# Fitting a nanobody to the helix-and-strand face of KhpA

The nanobody covers a surface of KhpA, an RNA-binding protein from Verrucomicrobiae, where helices meet the edge of a β-sheet. Aliphatic side chains line the junction, and charged residues lie around it.

Target sequence: MQKYVEFVIKGLVENPDAMQIETEEKEGLTVFKVKLHPDDMGKVIGKQGNTINAIRGLLQAGSAKVNERCALEVTELEV

Starting nanobody: QVQLVESVGGLVQPGDSLRLSCAASGPTSKIFTMAWFRQVPGKEREFVSHIFRNGFTEYADSVEGRFTISRDSAKRTVYLQMNTLAPEDTAAYYCAASKKIPFDPDHEEFYDSWGQGTLVTVSS

In silico complex, binder last:
Amino acid sequence: MQKYVEFVIKGLVENPDAMQIETEEKEGLTVFKVKLHPDDMGKVIGKQGNTINAIRGLLQAGSAKVNERCALEVTELEV
Amino acid sequence: QVQLVESVGGLVQPGDSLRLSCAASGPTSKIFTMAWFRQVPGKEREFVSHIFRNGFTEYADSVEGRFTISRDSAKRTVYLQMNTLAPEDTAAYYCAASKKIPFDPDHEEFYDSWGQGTLVTVSS
């Protein structure tokens, strides 16, 4: 899941080399913690939320396939 | 460190409108998301609405079309306009803030700061 999330988000942003990703696991929940360049925060939302909704759908499908709950958090890098 | 202060709620009749506000203070430049949650006594806190720094808004299905989230130009105050109120809307309403984009809006751990809550009662 982490490599998949990383690949998708890197394809959406203009500063992929600045992206950081960490994984936190607790009690059956896997949390992907992504930090993006400030200019890329809107890229993961998209117009009228189309991109964020697509990412939610991918997370939901992936969670079902691996039988594990997954969550995503995105923050700005401190630049 | 960010502090959130909600306006006073109230007691209203079914069909009435009420507007809540939440003023943020402290290091507010890092806030990306502001949100409203509500809690009926004895139940878990539930998502109502959020607004992102870029203006994108989302609503829980139970309030969509009746409630509107907005903010002032300084992005320090968020508002919740509640129209067509029903007894089911009776709850303590909480303002919340985060530096993160929530991909699961129901995820309370996502929020860094919370207000003390304000009671809204819609008579039955």

Numbering is sequential along each chain and follows no antibody scheme. Every structure and outcome here comes from computation, with nothing measured in an assay. Each mutant is built on the current lead and compared with it.

## Phe56→Tyr

In CDR2, Phe56 lies against target Ile45, Gln48 and Gly49. Adding a hydroxyl leaves predicted binding about the same, so phenylalanine stays. Tyrosine covers the same residues, suggesting that the shared ring does the work.

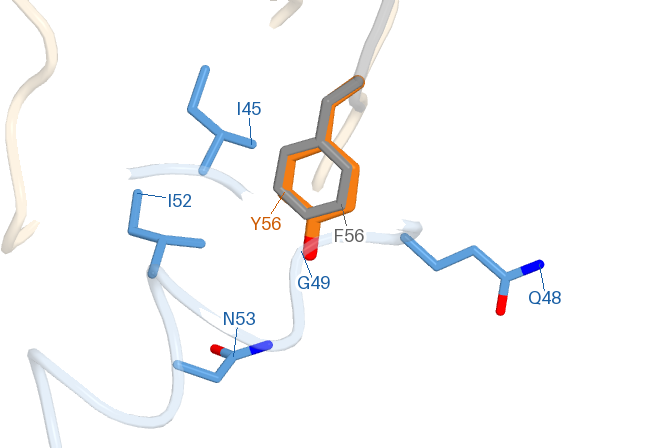
Phe56→Tyr, with the old side chain gray, the new one orange, and target residues including Ile45, Gln48 and Gly49 blue. Each close-up shows one of several predicted models, with close polar atoms joined by dashes; some don't hold up in repeat predictions, and the text doesn't count them.

## Phe103→Tyr

Phe103 of CDR3 sits among target Val44, Ile52, Ile55, Leu72 and Val74, its backbone hydrogen-bonded to target Arg56. Tyrosine is predicted to diminish binding and is dropped. It occupies the same pocket and even hydrogen-bonds to the Val44 backbone, but that probably fails to repay the cost of burying a hydroxyl.

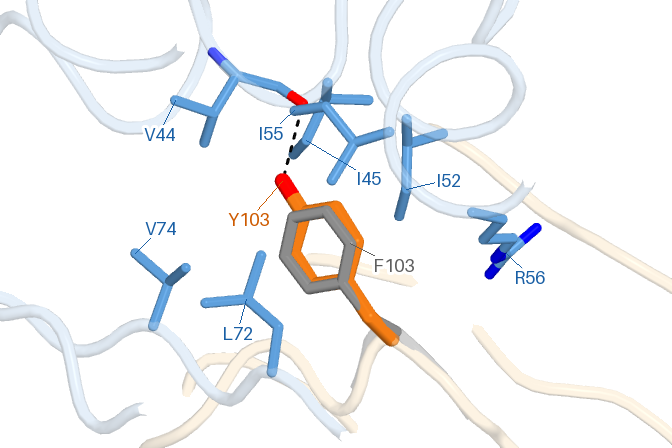
Phe103→Tyr among target Val44, Ile52, Ile55 and Leu72.

## Phe103→Gly

Glycine takes the ring out of that same pocket. Predicted binding is greatly diminished, and the mutant cannot be placed reliably on KhpA. An empty pocket and a looser loop are both plausible causes.

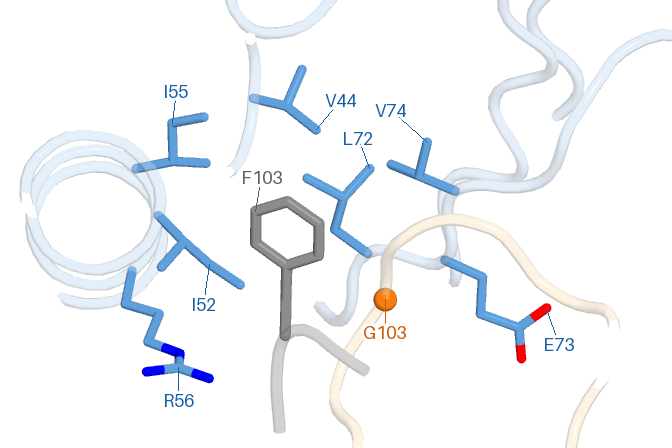
Phe103→Gly, overlaid on the earlier pose, with target Val44, Ile52, Ile55 and Leu72.

## His50→Asn and Arg53→Lys

In CDR2, His50 grazes target Arg56, while Arg53 forms a salt bridge with target Glu76. The pair of mutations makes little predicted difference and is not kept. Asn50 has no lasting contact and Lys53 only brushes Glu76, so that bridge appears dispensable.

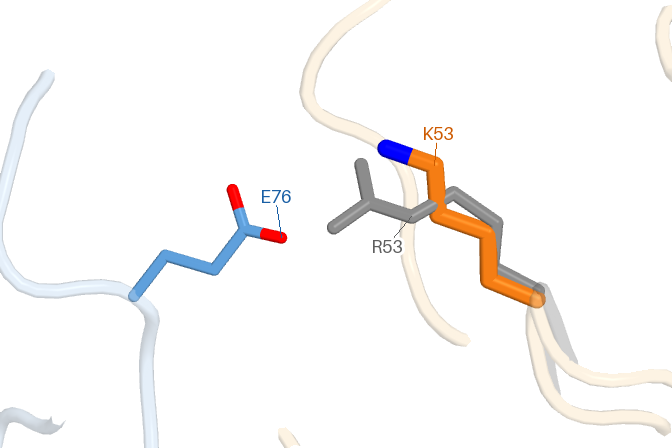
Arg53→Lys beside target Glu76.

## Phe32→Tyr

Phe32 in CDR1 rests on target Met41 and Ile45. Tyrosine is predicted to boost binding, and this mutant becomes the current lead. The ring stays on Met41, binder Asn54 takes up contact with Ile45, and binder Phe103 loses touch with target Val74. These small rearrangements do not clearly explain the gain.

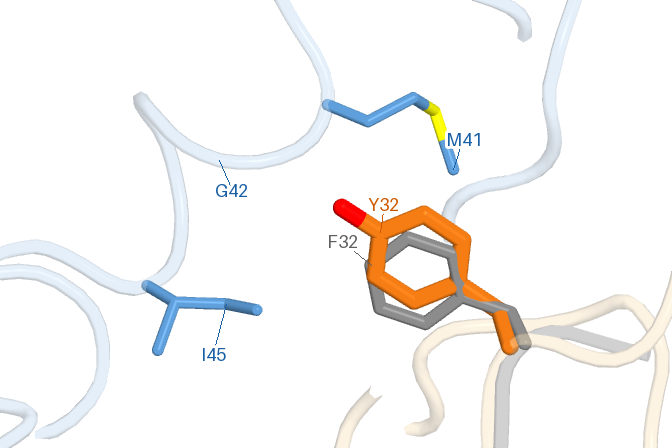
Phe32→Tyr with target Met41, Gly42 and Ile45.

## Asp104→Gln

Asp104 in CDR3 only just reaches target Ala71. Glutamine gives a predicted boost in binding and joins Tyr32 in the current lead. It settles against Ala71 and hydrogen-bonds to the backbone of target Leu72. A longer, neutral amide probably suits this strand better than a short carboxylate, since it can both donate and accept hydrogen bonds.

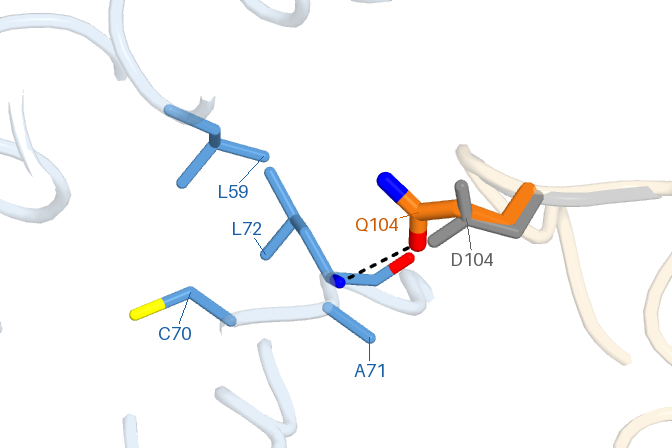
Asp104→Gln near target Leu59, Cys70, Ala71 and Leu72.

## Tyr32→Phe and Phe110→Leu

In the current lead, Tyr32 touches target Met41 and now also hydrogen-bonds to target Glu76, while binder Phe110 leans on target Glu73. Together the mutations are predicted to diminish binding, and neither is kept. Phe32 returns to target Ile45, Leu110 still meets Glu73, and nearby salt bridges reshuffle. The loss fits the earlier preference for tyrosine, though leucine's share cannot be separated.

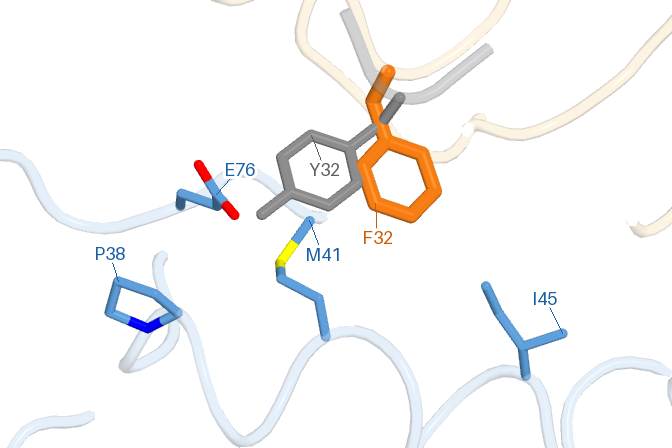
Tyr32→Phe with target Pro38, Met41, Ile45 and Glu76.

## Tyr32→Lys

Lysine replaces the ring that spans target Met41 and Glu76. The prediction is sharply diminished binding, with no dependable arrangement of the complex. A flexible cation may be a poor partner for Met41, and the nearby acid evidently does not compensate.

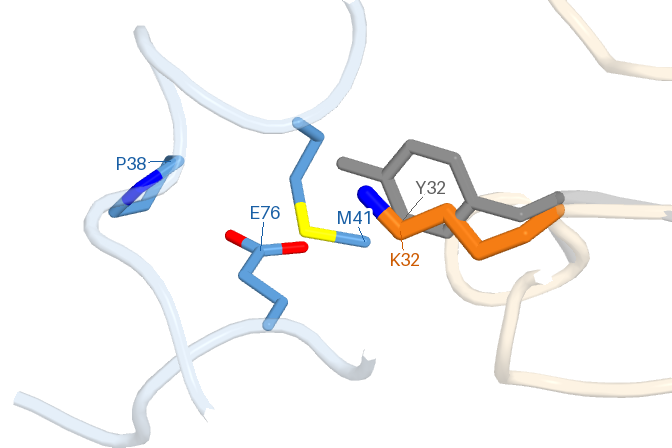
Tyr32→Lys, overlaid on the earlier pose, with target Pro38, Met41 and Glu76.

## Asp106→Glu and Glu109→Leu

In CDR3, Asp106 has no consistent target partner, and Glu109 skims target Leu29. This double mutant is predicted to boost binding, so both mutations enter the current lead. Glu106 still lacks a partner, while Leu109 lies against target Glu27. Added packing and the removal of a negative charge near that acid could explain the gain, but neither mutation is tested alone.

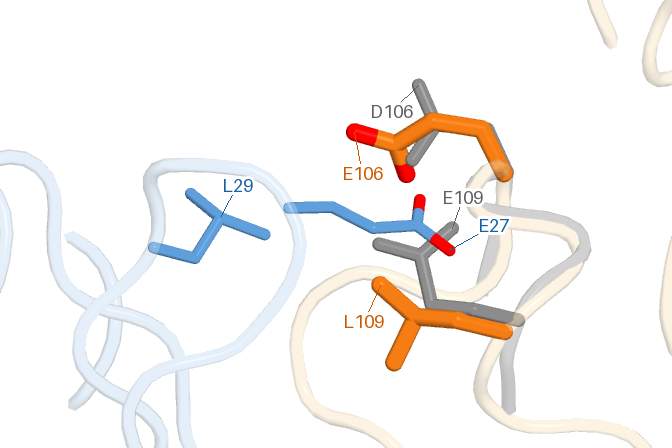
Glu109→Leu and Asp106→Glu, with target Glu27 and Leu29.

## Tyr32→Ser and Glu58→Tyr

Tyr32 contacts target Met41 and Glu76, and Glu58 of CDR2 forms a salt bridge with target Arg56. Changing both greatly diminishes predicted binding and leaves the nanobody's placement uncertain. Serine may be too short to cover Met41, and tyrosine cannot replace the charge pair. Either or both could be responsible.

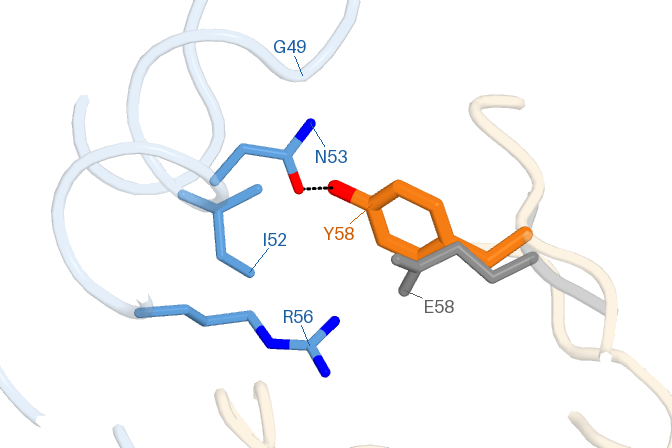
Glu58→Tyr near target Ile52, Asn53 and Arg56.

## Pro102→Met

Pro102 in CDR3 makes glancing contact with target Ile52, Leu72 and Glu73. With methionine, binding is predicted to diminish, so proline stays. The new side chain also touches the target only lightly, while binder Phe110 shifts from target Glu73 to Val31 and Ala71. Proline's likely role is to shape the loop.

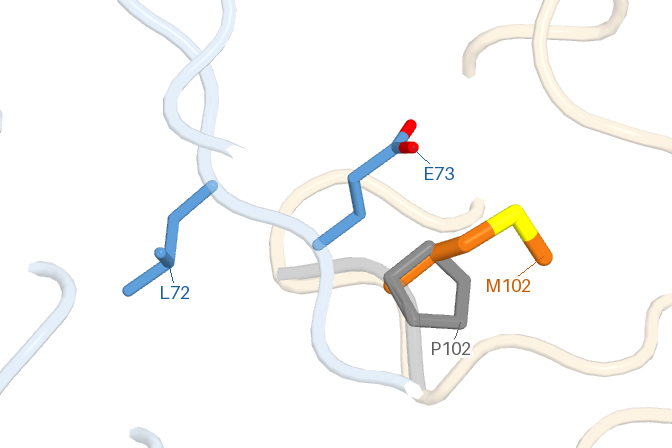
Pro102→Met beside target Leu72 and Glu73.

## Leu109→Asn

Leu109, which rests on target Glu27, gives way to a polar residue of similar size. The mutation is predicted to diminish binding and is discarded. Asn109 holds no stable contact, and binder Tyr32 loses its hydrogen bond to target Glu76. Since asparagine is also neutral, leucine seems to offer useful nonpolar packing beyond its lack of charge.

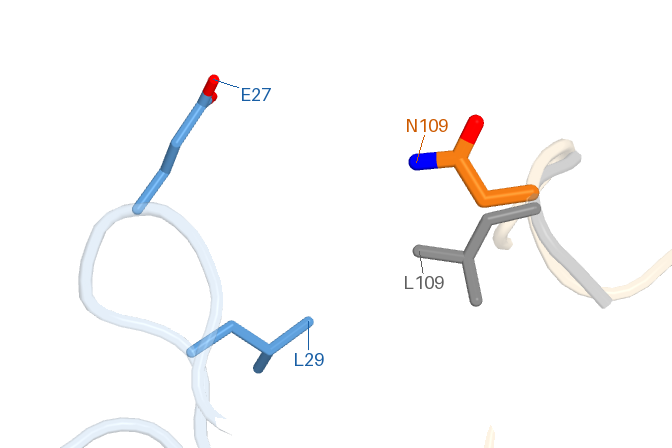
Leu109→Asn with target Glu27 and Leu29.

## Phe103→Arg

Arginine replaces the ring now surrounded by target Val44, Ile52, Ile55, Arg56 and Leu72. Predicted binding diminishes drastically, and no trustworthy complex emerges. Burying a positive charge among aliphatic side chains, next to another arginine, is probably very costly.

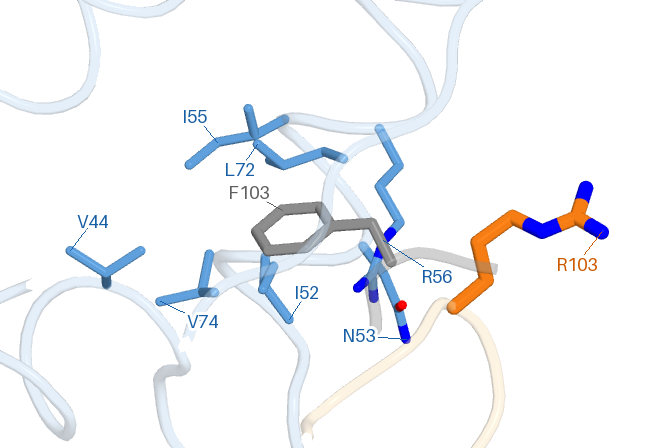
Phe103→Arg among target Val44, Ile52, Ile55, Arg56 and Leu72.

## Pro105→Gly

Pro105 in CDR3 lightly touches target Arg56. Glycine is predicted to diminish binding, leaving the current lead in place. That light contact disappears, as do the hydrogen bond from binder Tyr32 to target Glu76 and the contact of binder Phe110 with target Glu73, although others form. Such scattered changes suggest that this proline also braces the loop.

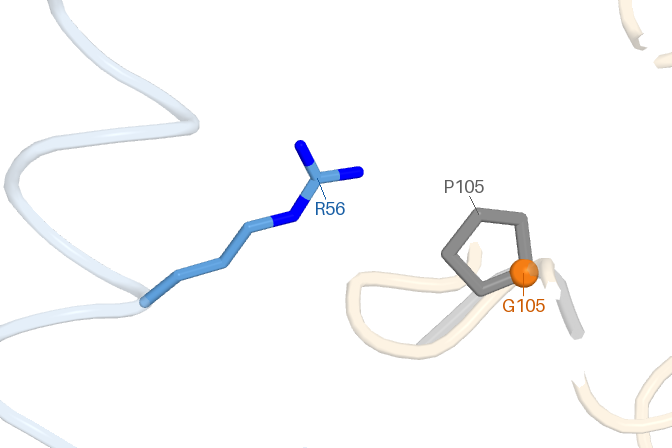
Pro105→Gly beside target Arg56.

## Phe56→Arg

Binder Phe56 now covers target Ile45, Gln48, Gly49 and Ile52. Arginine here diminishes predicted binding and is set aside. It gains a hydrogen bond to the Gln48 backbone but loses Ile52. Given that tyrosine is tolerated, this patch seems to prefer an aromatic face to a charged chain.

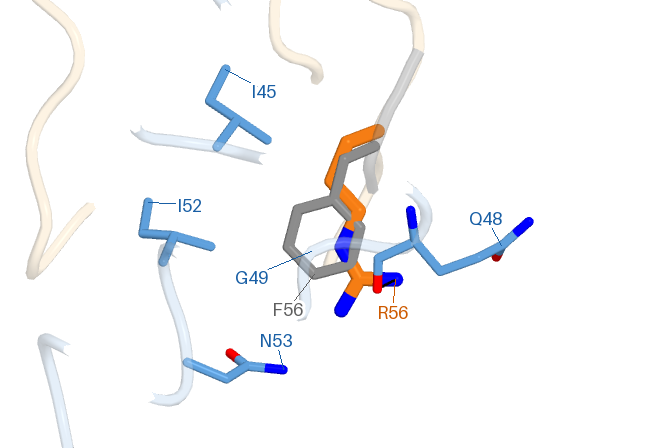
Binder Phe56→Arg with target Ile45, Gln48, Gly49 and Ile52.

## Ile101→Thr

Ile101 in CDR3 nestles against target Met41 and Ile45 and makes a main-chain hydrogen bond with the backbone of target Val74. Threonine is predicted to diminish binding severely, with no well-defined docking. It is still β-branched but smaller and polar, so it likely weakens the hydrophobic contact that supports the backbone pairing.

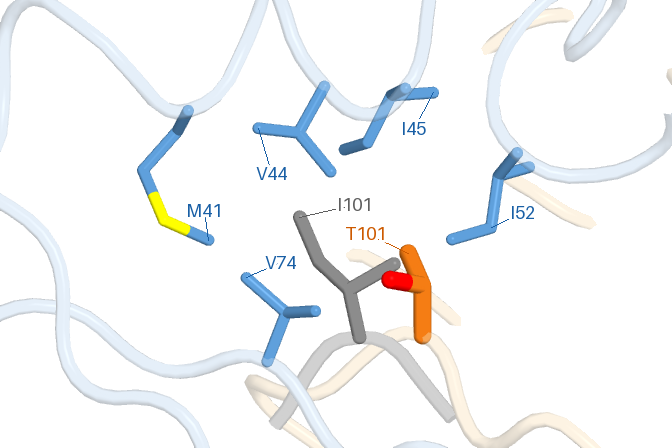
Ile101→Thr with target Met41, Ile45 and Val74.

## Tyr32→Glu

Glutamate replaces the tyrosine that touches target Met41 and hydrogen-bonds to target Glu76. Predicted binding is essentially unchanged, and tyrosine stays. Glu32 keeps the Met41 contact despite bringing its negative charge close to Glu76. Neither the ring nor its hydrogen bond therefore seems essential, and the contacts do not explain why glutamate fares so much better than lysine.

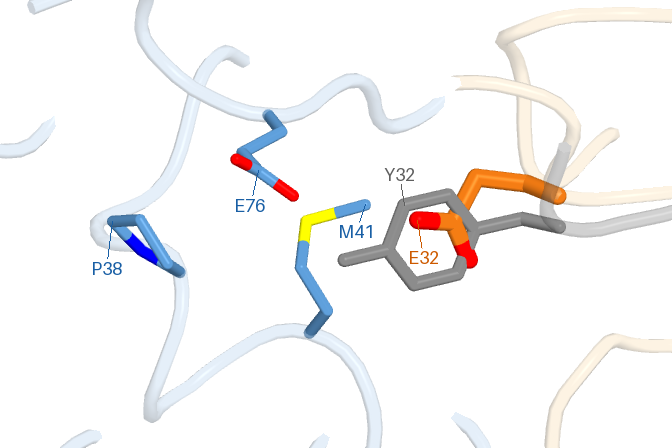
Tyr32→Glu with target Pro38, Met41 and Glu76.

## Lys100→Arg

Lys100 in CDR3 lies along target Glu73 and Thr75. With arginine, predicted binding holds level, so lysine is retained. Arg100 keeps both contacts and adds a salt bridge to Glu73, which may only just repay the cost of taking those charges out of water.

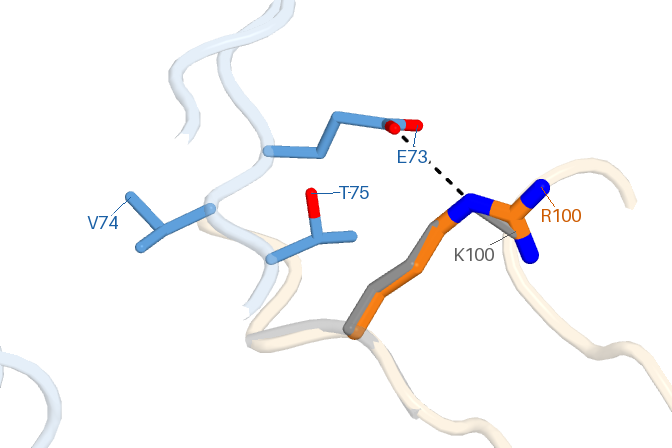
Lys100→Arg along target Glu73, Val74 and Thr75.

## What KhpA wants from a binder

The best design carries Phe32→Tyr, Asp104→Gln, Asp106→Glu and Glu109→Leu. Together they are predicted to boost binding greatly over the start, and the interface is modelled with confidence.

Final nanobody: QVQLVESVGGLVQPGDSLRLSCAASGPTSKIYTMAWFRQVPGKEREFVSHIFRNGFTEYADSVEGRFTISRDSAKRTVYLQMNTLAPEDTAAYYCAASKKIPFQPEHELFYDSWGQGTLVTVSS

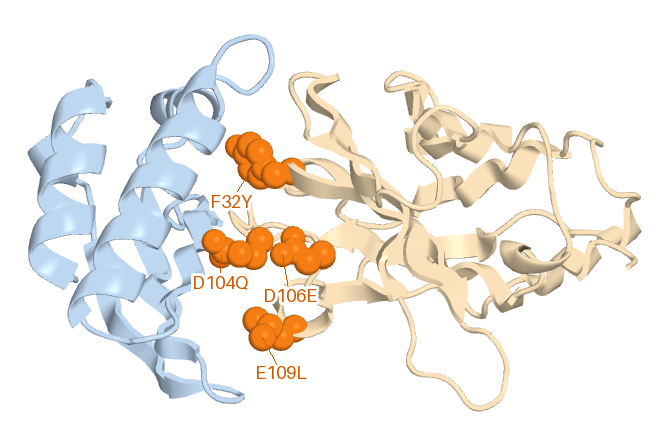
The final complex, with KhpA pale blue, the nanobody pale orange, and side chains that differ from the start as orange spheres.

The predictions favor a hydrophobic core built on CDR3, with Ile101 against target Met41 and Ile45, and Phe103 in the pocket formed by target Val44, Ile52, Ile55 and Leu72. Both binder residues also pair their backbones with the target strand, and prolines at 102 and 105 probably hold the loop in shape.

Around that core, the predictions favor an aromatic ring at binder position 56, glutamine at 104 to reach the target backbone, and leucine at 109 beside target Glu27. Tyrosine or glutamate serves at binder position 32, each touching target Met41. Binder Glu58 retains its salt bridge to target Arg56, though its individual worth is untested.

The changes to avoid are shrinking or adding polarity to binder positions 101 and 103, replacing the prolines, and placing a positive charge at 32 or 56. An extra hydrogen bond or salt bridge does not by itself promise better predicted binding on this surface.